The target is a GNAT family acetyltransferase from Fructobacillus.

Target sequence: MQFISLNQNNHDYWETIYREAFPASERIAFQELKQKAANHDQIKMVVLVDGEQNVGIAYFVDIKEKAFVLYLAVDQSIRGRGIGGQTLSALKDHYPKGIILESESTLEGADNQQQRKARYHFYLKNGFIDTKKITHNMGRDFHLLTTNLACSVADYLSSMKILGQRTSVT

Starting antibody Fv, with heavy (H:) and light (L:) chains each numbered sequentially: VH: QVKLVQSGAEVKKPGASVKVSCKASGYNLRNLVAAWVRQAPGQGLEWIGEINVGDDTTNYAQKFQGRATMTADTSTSTVYMELSSLRSEDTAVYYCARRKQLRKTLDVWGQGTTVTVSS VL: DIQMTQSPSSLSASVGDRVTITCQASQDINDRLNWYQQKPGKAPKLLIYYADTLKSGVPSRFSGSGSGTDYTFTISSLQPEDIATYYCQQYLSYPWTFGGGTKVEIK

This is the structural model for those sequences.
Amino acid sequence: MQFISLNQNNHDYWETIYREAFPASERIAFQELKQKAANHDQIKMVVLVDGEQNVGIAYFVDIKEKAFVLYLAVDQSIRGRGIGGQTLSALKDHYPKGIILESESTLEGADNQQQRKARYHFYLKNGFIDTKKITHNMGRDFHLLTTNLACSVADYLSSMKILGQRTSVT
Amino acid sequence: QVKLVQSGAEVKKPGASVKVSCKASGYNLRNLVAAWVRQAPGQGLEWIGEINVGDDTTNYAQKFQGRATMTADTSTSTVYMELSSLRSEDTAVYYCARRKQLRKTLDVWGQGTTVTVSS
Amino acid sequence: DIQMTQSPSSLSASVGDRVTITCQASQDINDRLNWYQQKPGKAPKLLIYYADTLKSGVPSRFSGSGSGTDYTFTISSLQPEDIATYYCQQYLSYPWTFGGGTKVEIK
């Protein structure tokens, strides 16, 4: 699986998958994401490619052998099981000291509670560990998950600072 | 497996141009960033520039601005580097290499193309 | 342009010796540095990226260190197959630039 930077041939694909995968309340404007990635070399905005086929998108901060993933989505038009797991495996290969991400809190009854639980359990099934920290940003609460407990709250906070996102951890 | 195969050796006179090809196999060329690096006899590596086929954009070292032109032909899965107004100091082995987009490393190299510029 | 000053330009050492090569950037490159090995008649081969991270399959006797403007490449115990020229390369800003190279030979 390959990580291909956003370009003139794939930017429509990236935006399409992004809008399909994330509701407007979770979305930073596409042009803002594009500009931040262009101006900060630690910010990676990529299409995920398996062979010659686009299979998804990611937006993350590269902290050398670690990464904080802000957005990750598999192309829903791909019907094969395991593309999500293959994507996480590819990220783990590039970031052997750990991946950090946020999954919407499952602790409160929300309209999309079943989707939140399904996403949370998907990450746990794929080797993520719940740090037991709760993050708050964009008016929402998240579980802070990692593949390696050596990934610190400081790694998360520095990544959010690079992204220009205000956040707090409890 | 990604493979880069370059065109054969060239002998040119001063003032001529040379166009070196680099054919990529096992890879969608639209996802390629190809760097060009040269090495004069007994000398170090010199970055000429790169072409991002996905953006149709190029970056050249200032020394080669106006003389180097990098292009791509997706129908033949081939990238090209043309160097004009050749001088004897352009005698070198010219390499194409894939530049990875996440780690920005030159991880797959062509075999090199020897260009000799002599009067 | 970011200039990369690599030293020494050549060295000779015995099998088993520790070999150290330095690379100095004309400005802070924030670890955006690769190290390549080139054997005679061959294309260069990546050994180390991001200043200190070994590429998969590279022997552990190779290492990189440093930060800011000053970077070091080390072979902890020189082997006969390590006869090559070594290059640093920065990728912080265009144009990408290489150091002048260090030719390593066995005494």
């Amino acid at each position: 699986m390959q990580f291909i930077s956003l370009n003139q041939n794939n930017h429509d694909y990236w935006e399409t998958i992004y809008r399909e995968a994330f509701p407007a309340s979770e979305r930073i404007a596409f042009q803002e994401l594009k500009q931040k990635a262009a101006n900060h070399d630690q910010i990676k905005m990529v299409v995920l490619v398996d062979g010659e086929q686009n299979v998804g998108i990611a937006y993350f901060v590269d902290i050398k052998e670690k990464a904080f993933v802000l957005y990750l989505a598999v192309d829903q038009s791909i019907r094969g099981r395991g593309i999500g797991g293959q994507t996480l495996s590819a990220l783990k290969d590039h970031y052997p000291k750990g991946i950090i991400l946020e999954s919407e809190s499952t602790l409160e009854g929300a309209d999309n509670q079943q989707q939140r639980k399904a996403r949370y359990h998907f990450y746990l099934k794929n080797g993520f560990i719940d740090t037991k920290k709760i993050t708050h940003n964009m008016g929402r609460d998240f579980h802070l998950l990692t593949t390696n407990l050596a990934c610190s709250v400081a790694d998360y906070l520095s990544s959010m600072k690079i992204l220009g996102q205000r956040t707090s951890v409890t | 497996q990604v493979k880069l195969v370059q065109s054969g050796a060239e002998v040119k006179k001063p003032g001529a141009s040379v166009k070196v090809s680099c054919k990529a196999s096992g890879y969608n060329l639209r996802n390629l960033v190809a760097a060009w690096v040269r090495q004069a006899p007994g000398q170090g590596l010199e970055w000429i520039g790169e072409i991002n086929v996905g953006d149709d954009t190029t970056n050249y070292a200032q020394k080669f601005q106006g003389r180097a032109t990098m292009t791509a032909d997706t129908s033949t899965s081939t990238v090209y580097m043309e160097l004009s107004s050749l001088r004897s100091e352009d005698t070198a082995v010219y390499y194409c290499a894939r530049r990875k987009q996440l780690r920005k490393t030159l991880d797959v190299w062509g075999q090199g193309t020897t260009v000799t510029v002599s009067s | 342009d970011i200039q990369m000053t690599q030293s020494p330009s050549s060295l000779s050492a015995s099998v088993g010796d520790r070999v150290t090569i330095t690379c100095q950037a004309s400005q802070d490159i924030n670890d955006r540095l690769n190290w390549y090995q080139q054997k005679p008649g061959k294309a260069p081969k990546l050994l180390i990226y991001y200043a200190d991270t070994l590429k998969s399959g590279v022997p552990s006797r190779f290492s990189g260190s440093g930060s800011g403007t000053d970077y070091t490449f080390t072979i902890s115990s020189l082997q006969p197959e390590d006869i090559a020229t070594y290059y640093c390369q920065q990728y912080l800003s265009y144009p990408w630039t290489f150091g002048g190279g260090t030719k390593v030979e066995i005494k």

All structures and binding effects described here, however plausible, are computed predictions rather than measurements.

## Candidate 1

What does H:R30Y do to a CDR-H1 position where arginine only grazes target Asn7 and Asn9?

The modelled interface deteriorates sharply, and no reliable binding pose emerges. Those faint contacts cannot explain the loss, though a rigid tyrosine ring may fit poorly where flexible arginine can bend away.

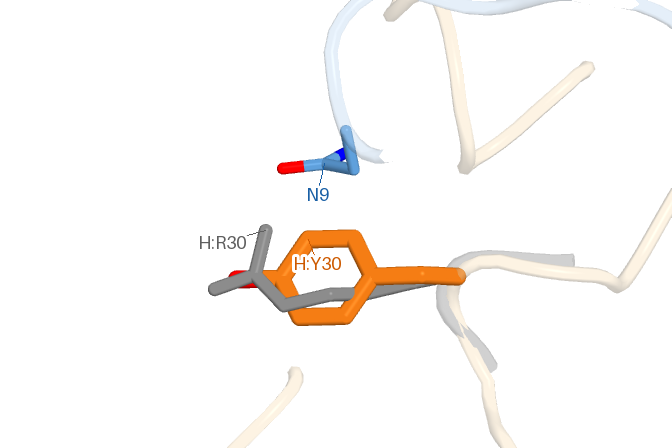
H:R30Y near target Asn9, with the old side chain gray, the new one orange and target residues blue. Dashes in these pictures mark polar contacts in a single prediction; a bond that most other predictions lack is treated as absent in the text.

## Candidate 2

How does H:R30H fare at the same position, beside target Asn7 and Asn9?

The modelled interface is essentially unchanged, so the parent sequence stays. Histidine rests against target Asn9, while the H:Leu102 hydrogen bond to target Lys44 and the L:Thr53 contact with target Glu65 disappear. Its smaller ring may be easier to accommodate than tyrosine's.

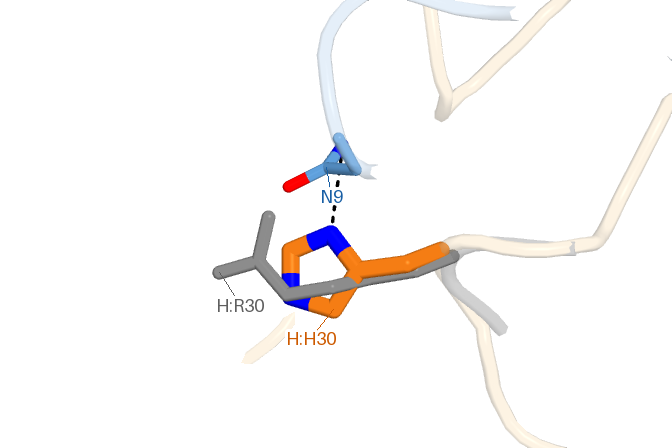
H:R30H beside target Asn9.

## Candidate 3

In CDR-H2, H:Asp55 lies against target Asn7 and hydrogen-bonds to the backbone of target Gln8. What follows from H:D55H?

The modelled interface deteriorates greatly, leaving the antibody's placement uncertain. A bulkier, mostly neutral ring probably cannot reproduce the way a compact carboxylate meets this loop.

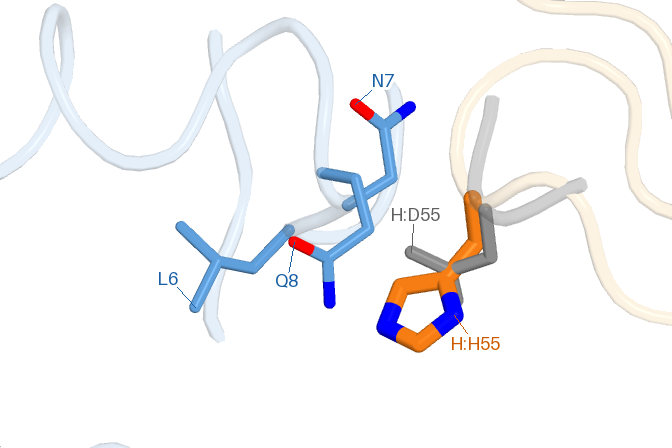
H:D55H laid onto the parent's pose, with target Leu6, Asn7 and Gln8.

## Candidate 4

What happens with H:Q101F/H:R103S/L:L92P? In CDR-H3, H:Gln101 contacts target Ile4 and Ser5, hydrogen-bonding to the latter's backbone. H:Arg103 forms a salt bridge with target Asp62, bonds to the target backbone at Lys64 and His94, and leans on target Tyr95. L:Leu92 brushes target Asp41.

The modelled interface deteriorates severely, with no dependable pose. Removing two polar anchors is a likely cause, but no substitution can be singled out.

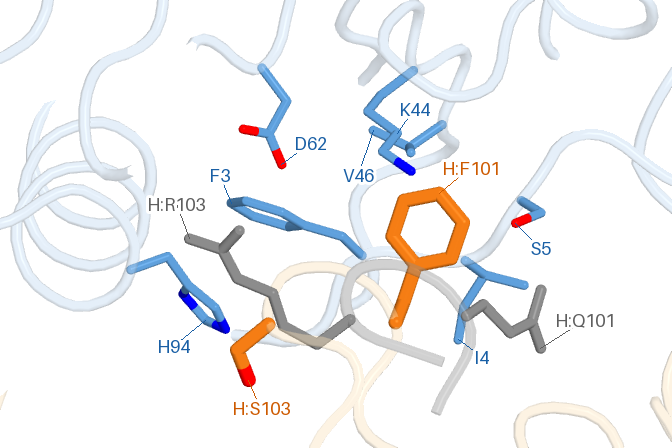
H:Q101F/H:R103S among target residues including Ile4, Ser5, Asp62 and His94.

## Candidate 5

H:Leu102 nestles among target Phe3, Lys44, Phe60 and His94, and its backbone hydrogen-bonds to that lysine. What does H:L102G change?

A large deterioration of the modelled interface follows, and the pose becomes unreliable. Glycine presumably leaves this largely aromatic pocket empty and may also loosen CDR-H3.

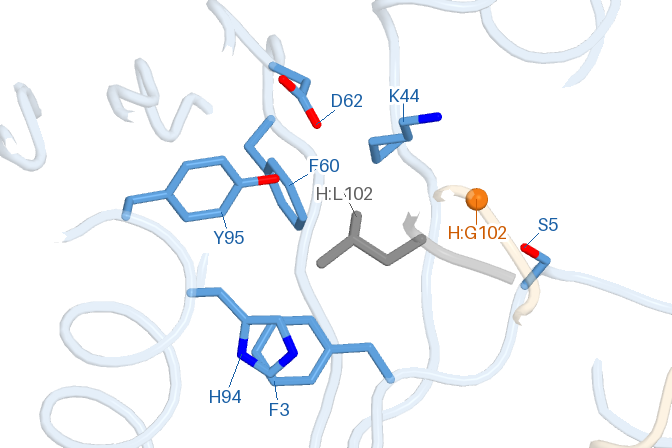
H:L102G laid onto the parent's pose, with target residues including Phe3, Lys44, Phe60 and His94.

## Candidate 6

What comes of H:N28T, at a CDR-H1 asparagine with no lasting target contact?

The modelled interface improves, and this candidate becomes the parent sequence. Threonine settles against target Glu52, suggesting that its branched side chain adds useful packing at the edge of the site.

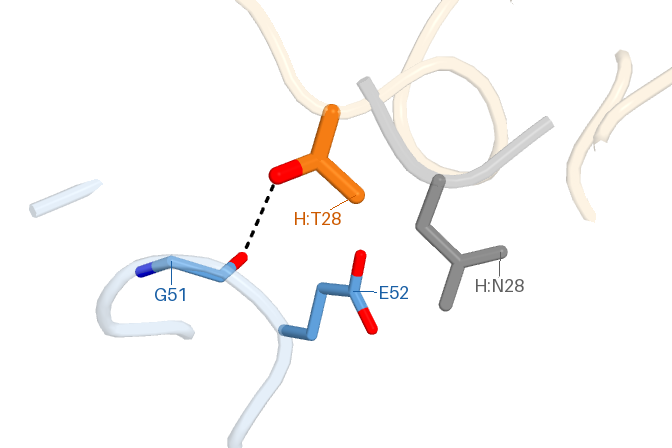
H:N28T with target Gly51 and Glu52.

## Candidate 7

In CDR-L2, L:Thr53 sits against target Glu65. What is the effect of L:T53V?

The modelled interface improves, so valine joins the parent sequence. It keeps the same contact while exchanging a hydroxyl for a methyl group. That may suit the glutamate's hydrocarbon stem, although the retained contact alone does not explain the gain.

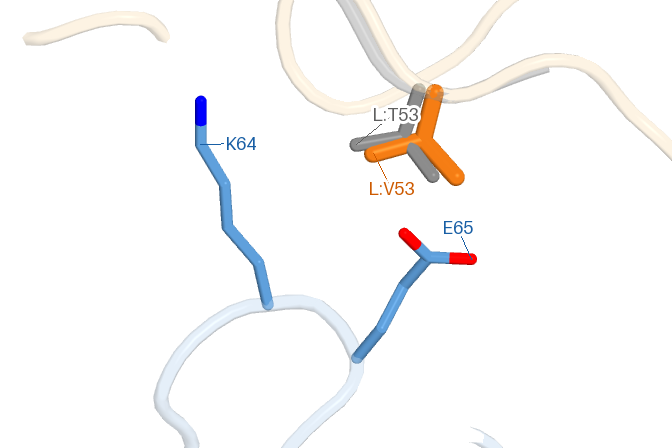
L:T53V with target Lys64 and Glu65.

## Candidate 8

How does H:R103Y/L:D31E/L:V53A compare? H:Arg103 pairs with target Asp62, L:Asp31 pairs with target Lys64, and L:Val53 touches target Glu65.

Here the modelled interface deteriorates sharply, and no trustworthy pose is found. Tyrosine cannot replace arginine's charge, but the longer acid and smaller alanine could also disturb this stretch of the target.

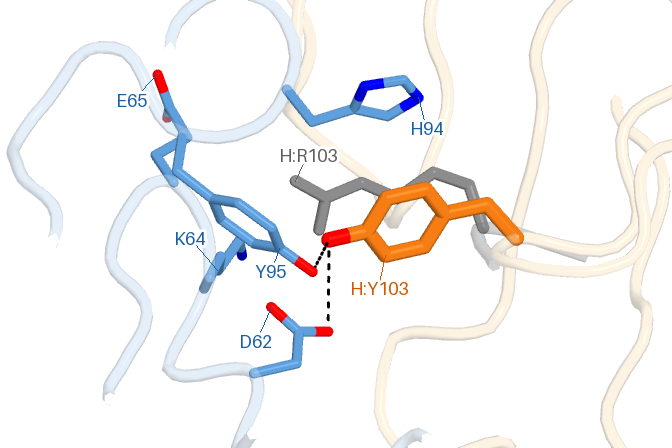
H:R103Y with target Asp62, Lys64, Glu65, His94 and Tyr95.

## Candidate 9

Does the charge reversal H:R99E matter at a CDR-H3 position without a persistent target contact?

The modelled interface holds roughly level, and the parent sequence is retained. Glutamate also stays clear of the target, which probably explains the tolerance. Elsewhere, L:Asp31 gains packing against target Lys64, while H:Asp55 loses its hydrogen bond to target Gln8.

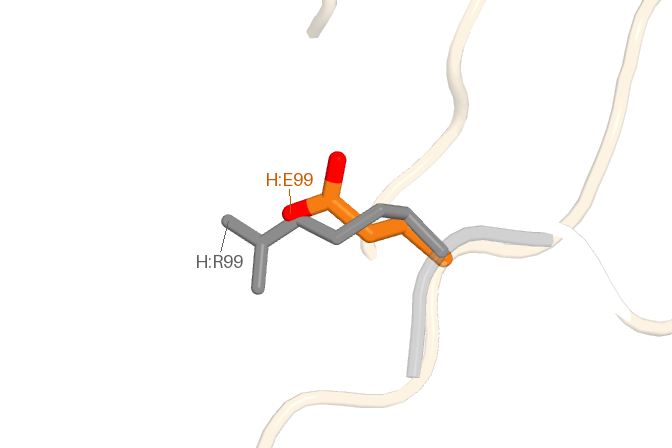
H:R99E, with no target residue near enough to draw.

## Candidate 10

H:Tyr27 in CDR-H1 both lies against and hydrogen-bonds to target Gln2. What does H:Y27T do?

The modelled interface is about the same, and the substitution is not carried forward. Threonine keeps the hydrogen bond without the packing. Bonds that H:Thr28 and H:Asn31 make to the target Gly51 backbone in the parent disappear, as does the contact with target Glu52. New packing of H:Arg30 against target Asn9 may partly compensate.

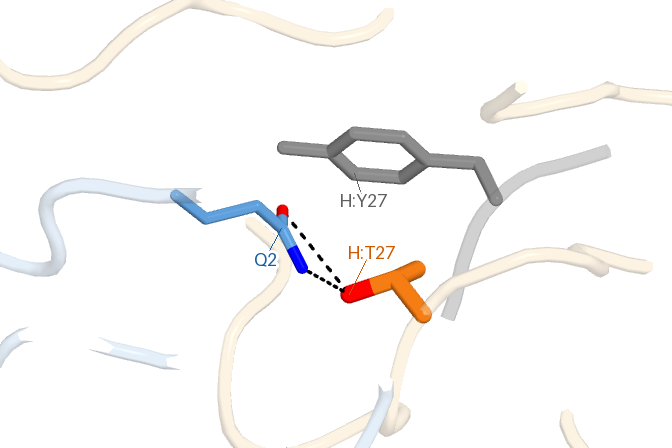
H:Y27T beside target Gln2.

## Candidate 11

What results from H:D55P/H:T57E/H:R103L? H:Asp55 bonds to the backbone of target Gln8, H:Thr57 skims that residue, and H:Arg103 anchors to target Asp62 and its surroundings.

The modelled interface deteriorates greatly. Proline touches target Asn7 and Gln8 without the hydrogen bond, and glutamate remains peripheral. H:Leu103 makes no sustained contact, while H:Leu102 loses target Phe60. The missing polar anchors probably matter, though their shares cannot be separated.

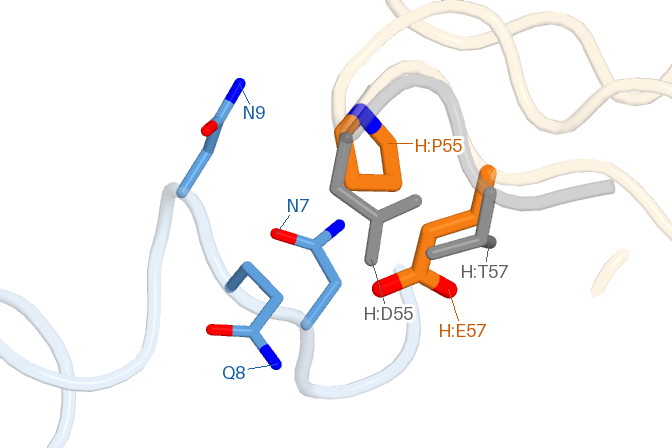
H:D55P/H:T57E with target Asn7, Gln8 and Asn9.

## Candidate 12

Of the three residues replaced in L:N30R/L:V53A/L:L92I, only L:Val53 consistently touches the target, at Glu65. How does the combination fare?

The modelled interface deteriorates. L:Arg30 gains a salt bridge to target Asp41, but alanine hardly reaches target Glu65. The L:Asp31 bridge to target Lys64 and the H:Asn31 bond to target Gly51 also vanish. Together, these losses appear to outweigh the new charge pair.

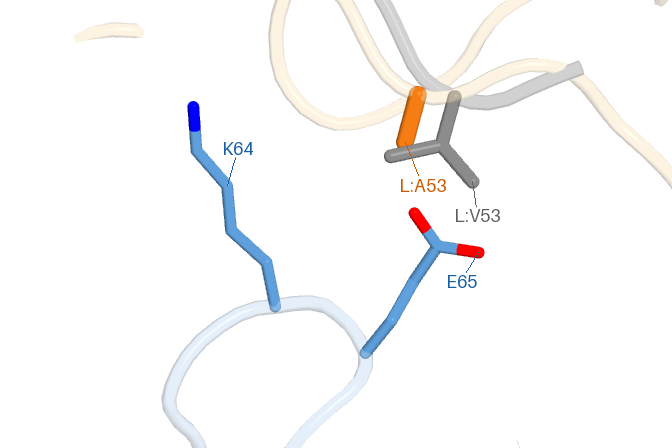
L:V53A with target Lys64 and Glu65.

## Candidate 13

What about H:K100T/H:R103K/L:N30I? H:Lys100 and L:Asn30 have no regular target partners, whereas H:Arg103 engages target Asp62, Lys64, His94 and Tyr95.

The modelled interface improves, and all three substitutions enter the parent sequence. H:Lys103 preserves arginine's contacts except the bond to target His94, and H:Gln101 gains a hydrogen bond to target Ser5. Neither H:Thr100 nor L:Ile30 engages the target. Keeping the positive charge likely protects the anchor, but the gain cannot be assigned to any one substitution.

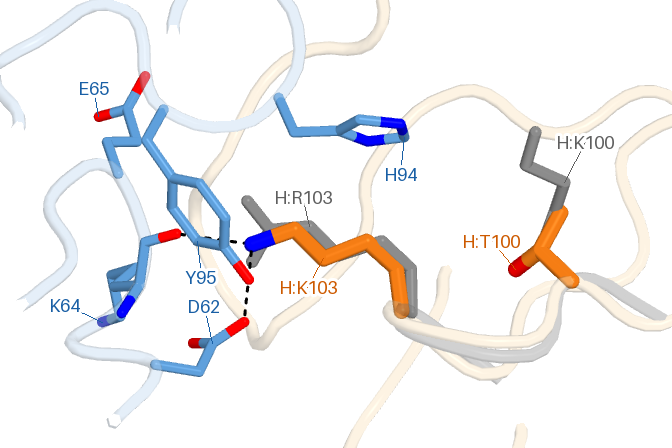
H:K100T/H:R103K with target Asp62, Lys64, Glu65, His94 and Tyr95.

## Candidate 14

H:Asp55 now rests against target Asn7 and Gln8, still bonding to the latter's backbone. What happens with H:D55N?

The modelled interface deteriorates. Asparagine retains only the contact with target Asn7. Since the two side chains are similar in size, this loop seems to prefer the carboxylate, a stronger hydrogen-bond acceptor than the amide.

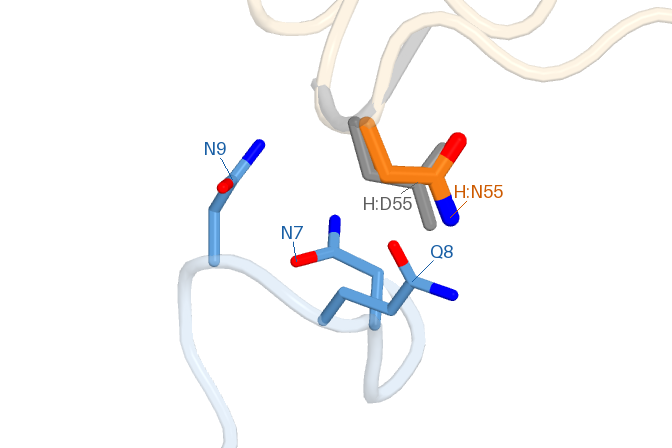
H:D55N with target Asn7, Gln8 and Asn9.

## Candidate 15

What does H:R30G/H:G54D/H:D55N bring? In the parent, H:Arg30 has no stable contact, the H:Gly54 backbone bonds to target Asn9, and H:Asp55 holds target Asn7 and Gln8.

The modelled interface deteriorates severely. H:Asp54 keeps the backbone bond and adds a hydrogen bond to target Asn7, but H:Asn55 only brushes the loop and H:Gly30 stays unengaged. The loss exceeds that from H:D55N alone, suggesting that one or both accompanying substitutions add harm, perhaps by altering loop shape.

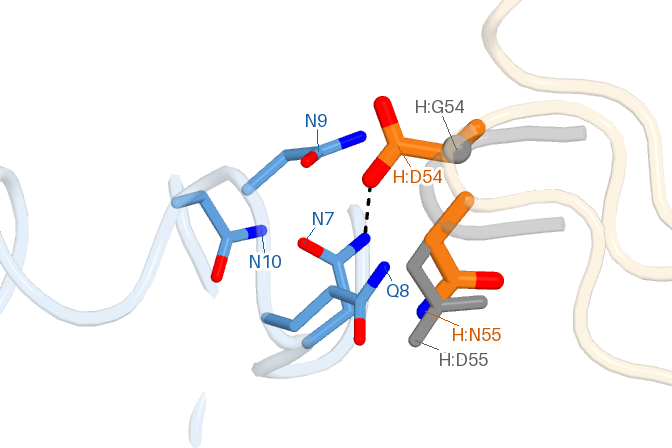
H:G54D/H:D55N with target Asn7, Gln8, Asn9 and Asn10.

## The resulting design

Candidate 13 is the overall best. It carries H:N28T/H:K100T/H:R103K/L:N30I/L:T53V, and its modelled interface is confidently placed and greatly improved over the start.

Final sequence: VH: QVKLVQSGAEVKKPGASVKVSCKASGYTLRNLVAAWVRQAPGQGLEWIGEINVGDDTTNYAQKFQGRATMTADTSTSTVYMELSSLRSEDTAVYYCARRTQLKKTLDVWGQGTTVTVSS VL: DIQMTQSPSSLSASVGDRVTITCQASQDIIDRLNWYQQKPGKAPKLLIYYADVLKSGVPSRFSGSGSGTDYTFTISSLQPEDIATYYCQQYLSYPWTFGGGTKVEIK

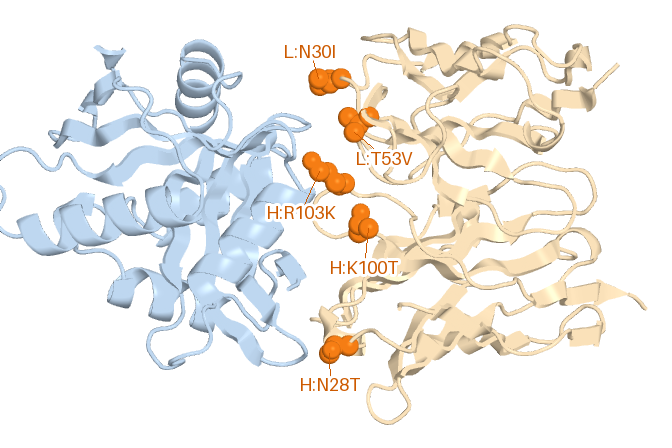
The final complex, with the target pale blue, the binder pale orange and side chains that differ from the start as orange spheres.

## What this target wants

The predictions favor an interface centered on CDR-H3: H:Gln101 hydrogen-bonding to target Ser5, hydrophobic H:Leu102 filling the pocket by target Phe3 and Phe60, and a long, positive side chain at H:103 reaching target Asp62.

Around that center, they favor H:Gly54 and the H:Asp55 carboxylate against the target loop from Asn7 to Asn9. In CDR-H1, a hydroxyl-bearing residue at H:27 suits target Gln2, while H:Thr28 and H:Asn31 bond to the target Gly51 backbone. On the light chain, acidic L:Asp31 and L:Asp52 join aromatic L:Tyr50 around target Lys64, L:Arg32 pairs with target Asp41, and nonpolar L:Val53 lies against target Lys64 and Glu65.

The predictions argue against glycine at H:102, tyrosine at H:30, and histidine or asparagine at H:55. Uncharged residues at H:103 and alanine at L:53 also look unfavorable, although that evidence comes only from combined substitutions. Overall, they favor adding peripheral contacts while keeping the existing anchors intact.